Nanobody substitutions against coenzyme A disulfide reductase

This site on bacterial coenzyme A disulfide reductase mixes nonpolar strand residues with charged side chains from the strands and a nearby helix. A binder has to cover the greasy surface without stranding a charge away from water or a partner.

Target sequence: MWAAGDCAETFHLVSRRPAYIPLGTTANKQGRICGINIGGGYARFPGVVGTAITKFCQTEIARTGLSEREAQALGFEYGVARIEDRTRARYYPDSARIVVKLLAEKGSGRLLGAQIVGGPGAGKRIDVVAAALHAGMRVDEFMYLDLAYAPPFSPVWDPLLIAARKAAEQV

Starting nanobody: QVQLVESGGGLVQPRGSLRLSCAASGFTDDYIVYSWYRQAPGKEREMVSTIISEIGYTNYSDSVKGRFTISRDNAKNTVYLHMNSLKPEDTAVYYCNAWNPGLNPWGQGTQVTVSS

All structures are computed, and every effect comes from comparing predicted interfaces, not from measurement. Numbering runs sequentially along each chain, with no antibody scheme. Substitutions are always in the binder, and each variant is made from and compared with the incumbent, the best design so far.

With Y57P and N59T in CDR2, the complex is predicted to stay about as stable as before. Binder Y57 lies against target T59, R97 and V117, whereas proline only grazes V117. Position 59 loses a faint contact and the pose shifts. The aromatic ring appears dispensable, but the starting design remains the incumbent.

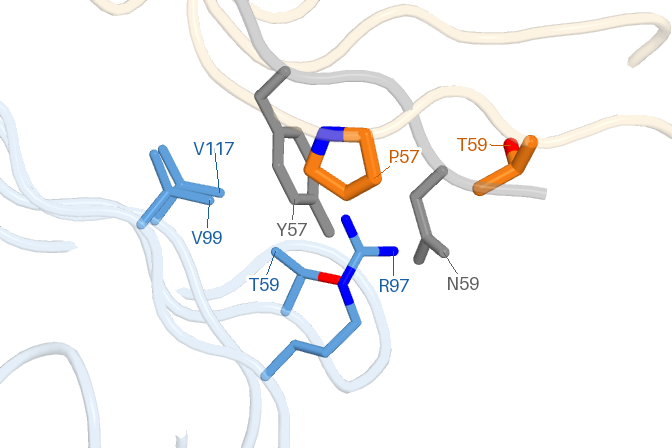
Y57P and N59T near target T59, R97, V99 and V117, with old side chains gray, new ones orange and target residues blue. Only one of the repeated predictions is pictured each time, with dashes for its possible hydrogen bonds; only those that persist from model to model count as bonds in the text.

When D30F, E54K and Y57F are present, the predicted hold on the target loosens greatly, and no reliable pose emerges. Binder D30 originally rests on target R69, and E54 forms a salt bridge with target K101. Putting lysine opposite lysine is a plausible cause, though the phenylalanines may share the blame.

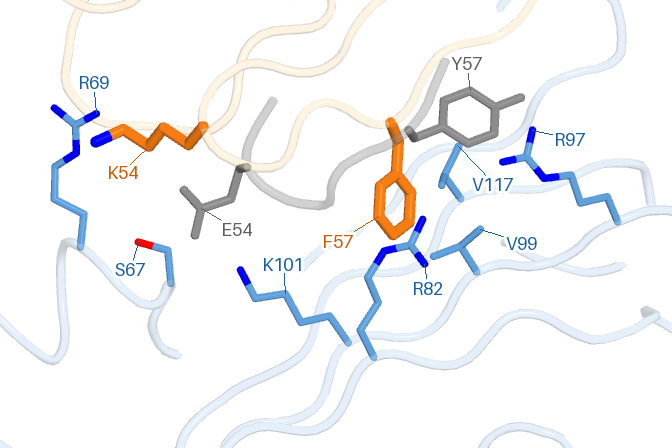
Y57F and E54K, overlaid on the earlier pose, near target S67, R69, R82 and K101.

One would expect the D29E, I32L, G102R variant to bind about as tightly as the incumbent. Position 29 still has no steady partner, and R102 only brushes target P22. L32 gains packing on target I61 and R63, but binder Y31 leaves R63 and Q115, so gains and losses may cancel.

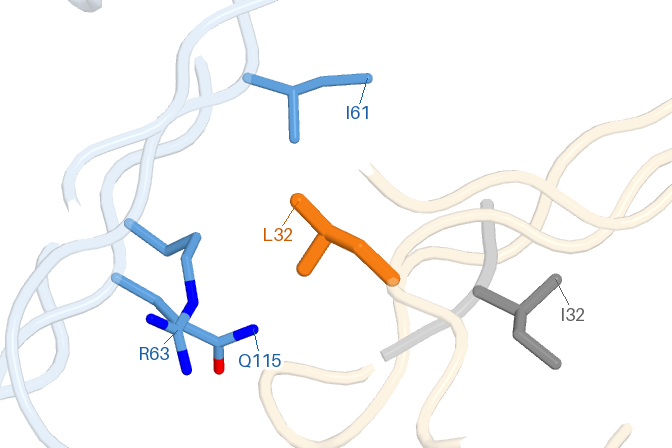
I32L with target I61, R63 and Q115.

The D30E, V33S, I55R variant is classed as strongly affinity-reducing in the prediction, with no dependable pose. Binder V33 normally covers target F56 and I61, while I55 nestles among target V99, K101, Q115, I116 and V117. Both largely nonpolar contacts receive polar replacements, though this variant cannot separate their effects.

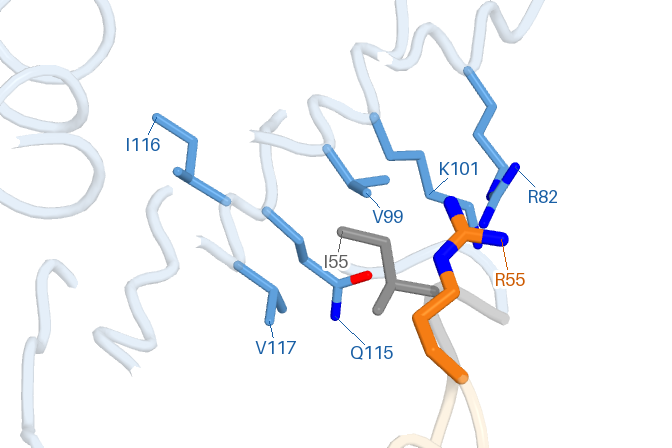
I55R with target R82, V99, K101 and V117.

After P101V in CDR3, the modelled complex is about as stable as before. Proline touches target A52 and valine finds no steady partner, suggesting that this contact contributes little in the starting pose.

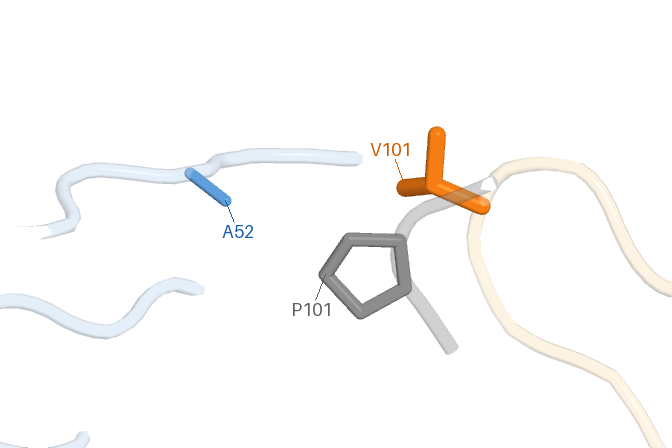
P101V with target A52.

Provided I55P is present, the binder's hold is predicted to loosen. Proline keeps target V99 and V117 but loses the rest of isoleucine's packing and the backbone hydrogen bond to target R82. The pose shifts, and new salt bridges from binder D30 and E54 apparently fail to compensate.

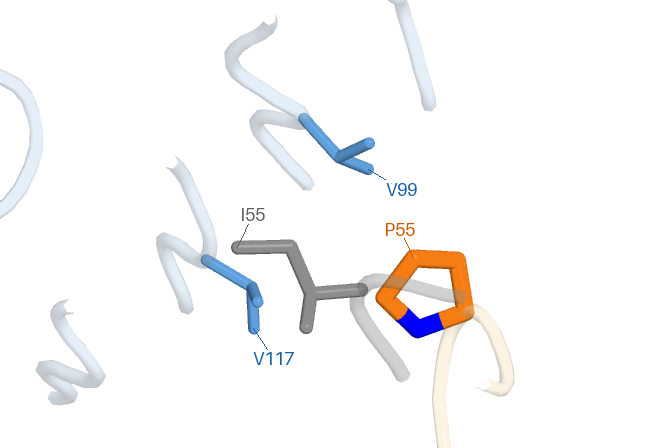
I55P near target V99 and V117, with the old binder overlaid on the new pose.

The I55R variant is expected to bind far more weakly, and it yields no trustworthy pose. This substitution alone could therefore account for the earlier triple variant's result. Arginine probably fares badly because it brings a long, positive side chain into a nonpolar patch bordered by target K101 and R82.

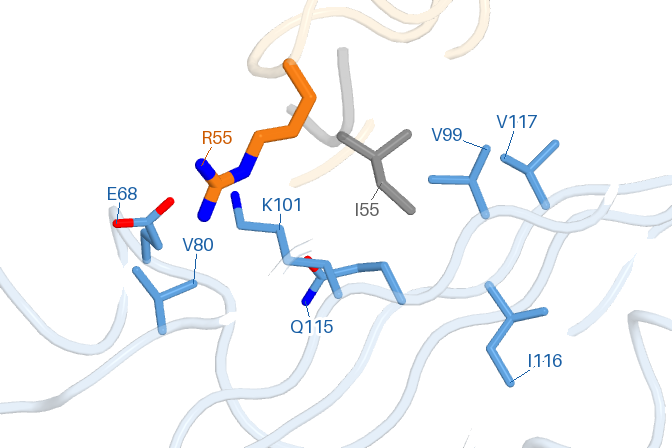
I55R, overlaid on the earlier pose, near target V99, K101, Q115 and V117.

T58Q in CDR2 is predicted to be affinity-neutral. The backbone hydrogen bond to target R97 fades to a glancing contact, so that bond seems to carry little weight.

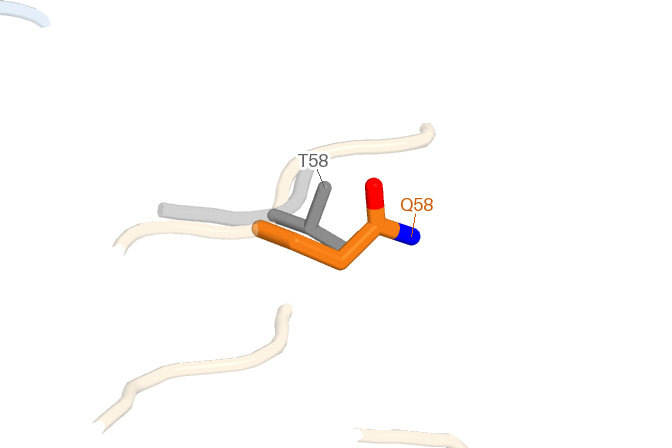
T58Q, with no target residue close enough to draw.

Owing to I55F, the modelled complex weakens. Phenylalanine reaches most of the same patch but loses target I116 and the backbone hydrogen bond to R82. Taken with proline and arginine, this suggests that the patch needs isoleucine's shape as well as its nonpolar character.

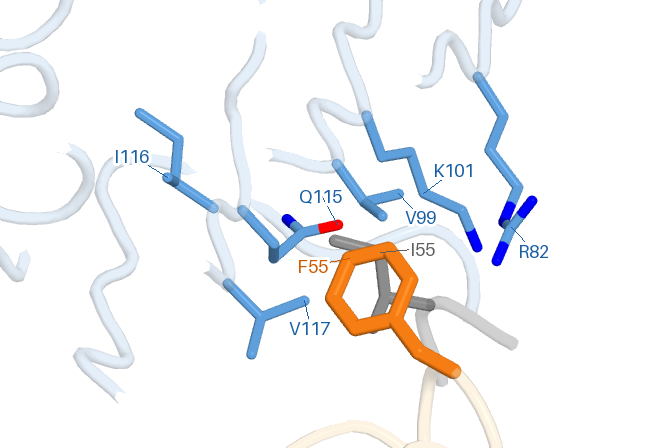
I55F with target R82, V99, K101, I116 and V117.

With Y57V in place, the predicted hold tightens. Valine gives up tyrosine's contacts with target T59 and R97 and sits against V99 and V117, while binder S53 and I55 gain backbone hydrogen bonds to target Q115. A compact, branched side chain may let CDR2 settle closer to the strands. This variant becomes the incumbent.

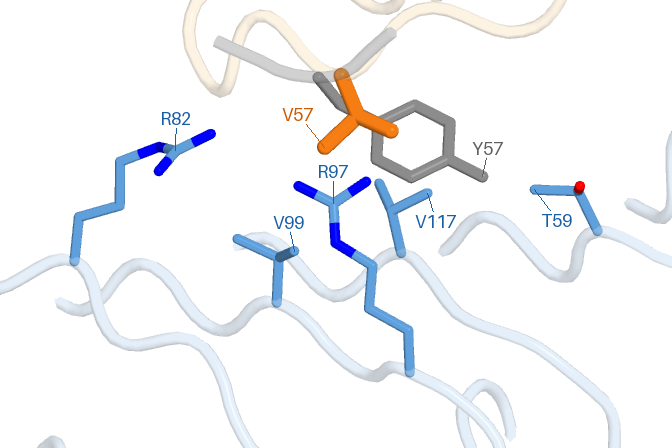
Y57V with target T59, R97, V99 and V117.

One would expect the Y31L, V33P, G56D variant to bind more tightly than that incumbent. Binder Y31 has no steady partner by this stage, but in a shifted pose L31 packs on target R82, V99 and K101, part of the patch first covered by I55. P33 touches target F56 as well as I61, and D56 makes no steady contact. Binder D29 now hydrogen-bonds to target S67 and the R69 backbone, although D30 comes close to the like charge of target E68. No single substitution can be credited, and all three are carried forward.

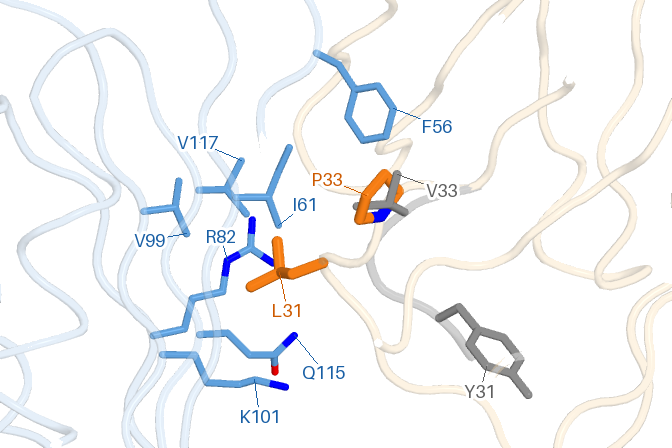
Y31L and V33P near target F56, I61, R82, V99 and K101, with the old binder overlaid on the new pose.

For G102V, the predicted class is affinity-reducing. Both glycine and valine merely skim the target loop around P22, but the variant loses packing elsewhere, including binder W99 on target A62 and binder M47 on target F56. Valine may restrict the CDR3 backbone in this pose.

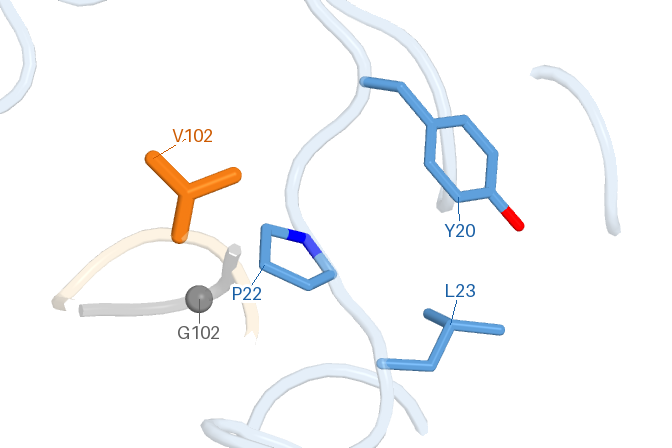
G102V with target Y20, P22 and L23.

As a result of D29S, the complex is predicted to weaken. Aspartate hydrogen-bonds to target S67 and the R69 backbone and forms a salt bridge with R69. Serine trades these for a backbone hydrogen bond to target K101. The carboxylate, idle in the starting pose, now appears to anchor CDR1.

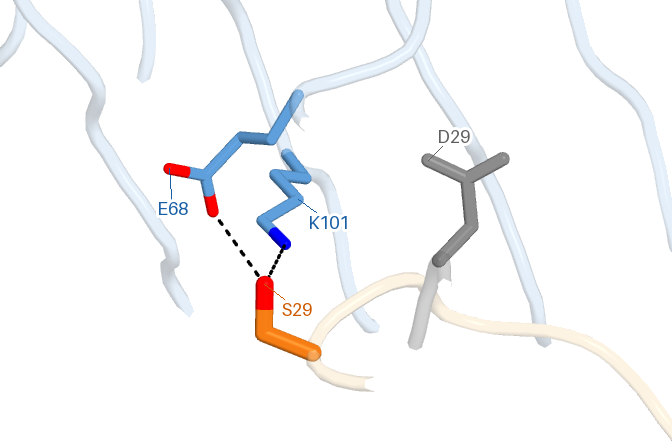
D29S near target E68 and K101, with the old binder overlaid on the new pose.

Given D30E, E54D and W99F, the computed hold stays about the same, but in a different pose. Binder W99 spans target A52, I53, T54, I61, A62 and R63, whereas F99 lies on target F11 and F56. The salt bridge from position 30 moves from target K101 to R63, and D54 makes a backbone hydrogen bond to K101. This rearrangement says little about each substitution, and none is kept.

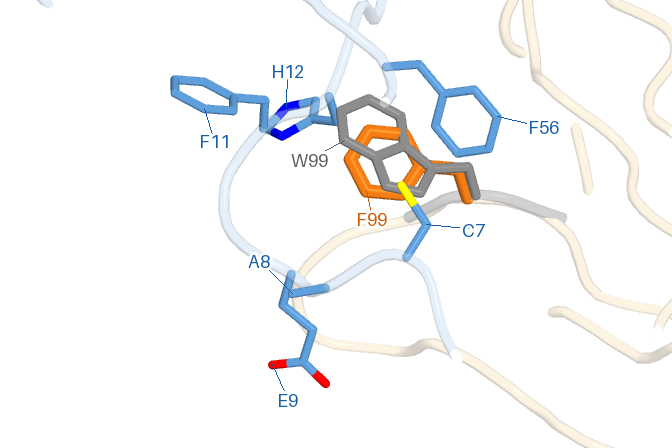
W99F near target F11, H12 and F56, with the old binder overlaid on the new pose.

The S35P, T50P, P101M variant would be expected to bind much more weakly. Binder T50 packs on target F56 and S35 grazes it, but neither proline does. M101 adds contacts with target L23 and G50, while binder D29 loses its hydrogen bonds to target S67 and R69. Prolines may distort the nanobody strands, though their effect is not isolated.

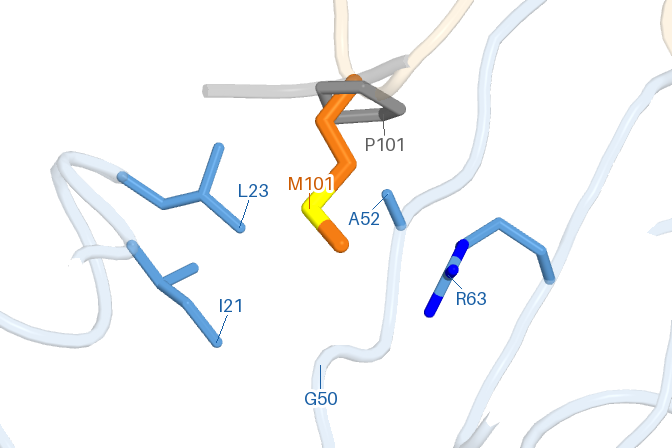
P101M with target L23, G50, A52 and R63.

F27I, T28V and G102D together are predicted to reduce affinity. Positions 27 and 28 meet target R69 much as before, while D102 approaches target E70. Repulsion between these acids, or the loss of glycine's flexibility, could explain the decline, but the CDR1 substitutions may also contribute.

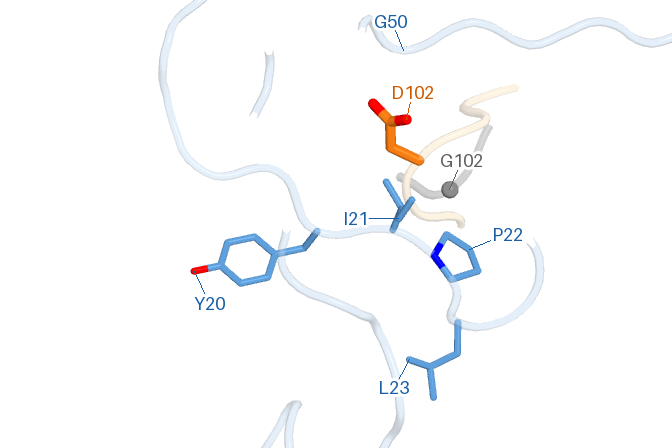
G102D with target Y20, I21, P22 and L23.

Owing to I52V and E54D, the modelled complex strengthens. Position 52 moves its packing from target I61 to V117. Binder E54 only just reaches target R82, whereas the shorter D54 forms a salt bridge with it, and binder D29 gains a hydrogen bond to the target E68 backbone. The shorter side chains may fit better together, and both are kept.

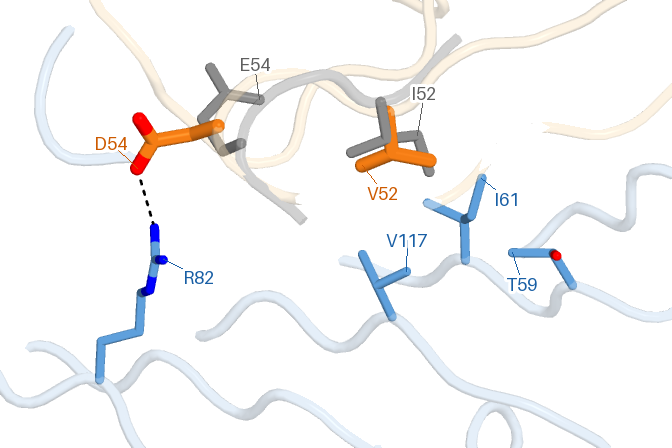
I52V and E54D with target T59, I61, R82 and V117.

This last incumbent is the best design overall, carrying Y31L, V33P, I52V, E54D, G56D and Y57V. Its interface is confidently modelled, and it is predicted to bind far better than the starting nanobody.

Final sequence: QVQLVESGGGLVQPRGSLRLSCAASGFTDDLIPYSWYRQAPGKEREMVSTIVSDIDVTNYSDSVKGRFTISRDNAKNTVYLHMNSLKPEDTAVYYCNAWNPGLNPWGQGTQVTVSS

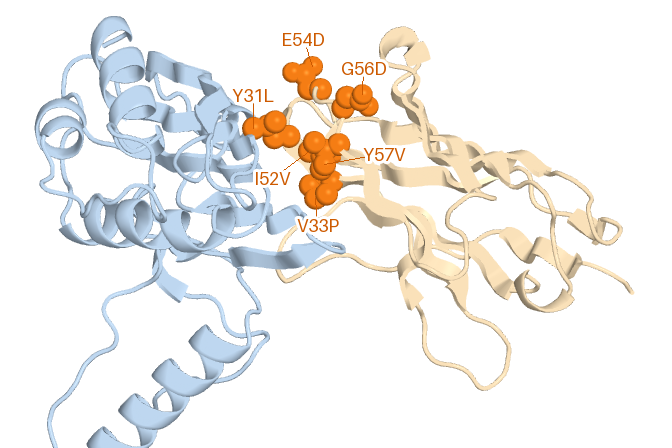
The final complex, with the target pale blue, the binder pale orange and side chains that differ from the start as orange spheres.

The predictions favor compact nonpolar side chains over the target's strands: binder L31 on target V99 and its neighbors, P33 on F56 and I61, V52 and I55 on V117, and V57 on T59. Binder T50 and N59 also cover target F56. W99 supplies broad packing around target A52 and I61, although a phenylalanine variant scores similarly in another pose.

Around this core, the predictions favor acids facing the target's basic residues: binder D29 at target S67 and R69, D30 at R82 and K101, and D54 at R82. They disfavor serine at binder position 29 and valine at 102 in the later pose, and arginine, proline or phenylalanine at 55 in the starting one. Lysine at 54, aspartate at 102 and prolines at 35 and 50 also look risky, but that evidence comes only from combined substitutions.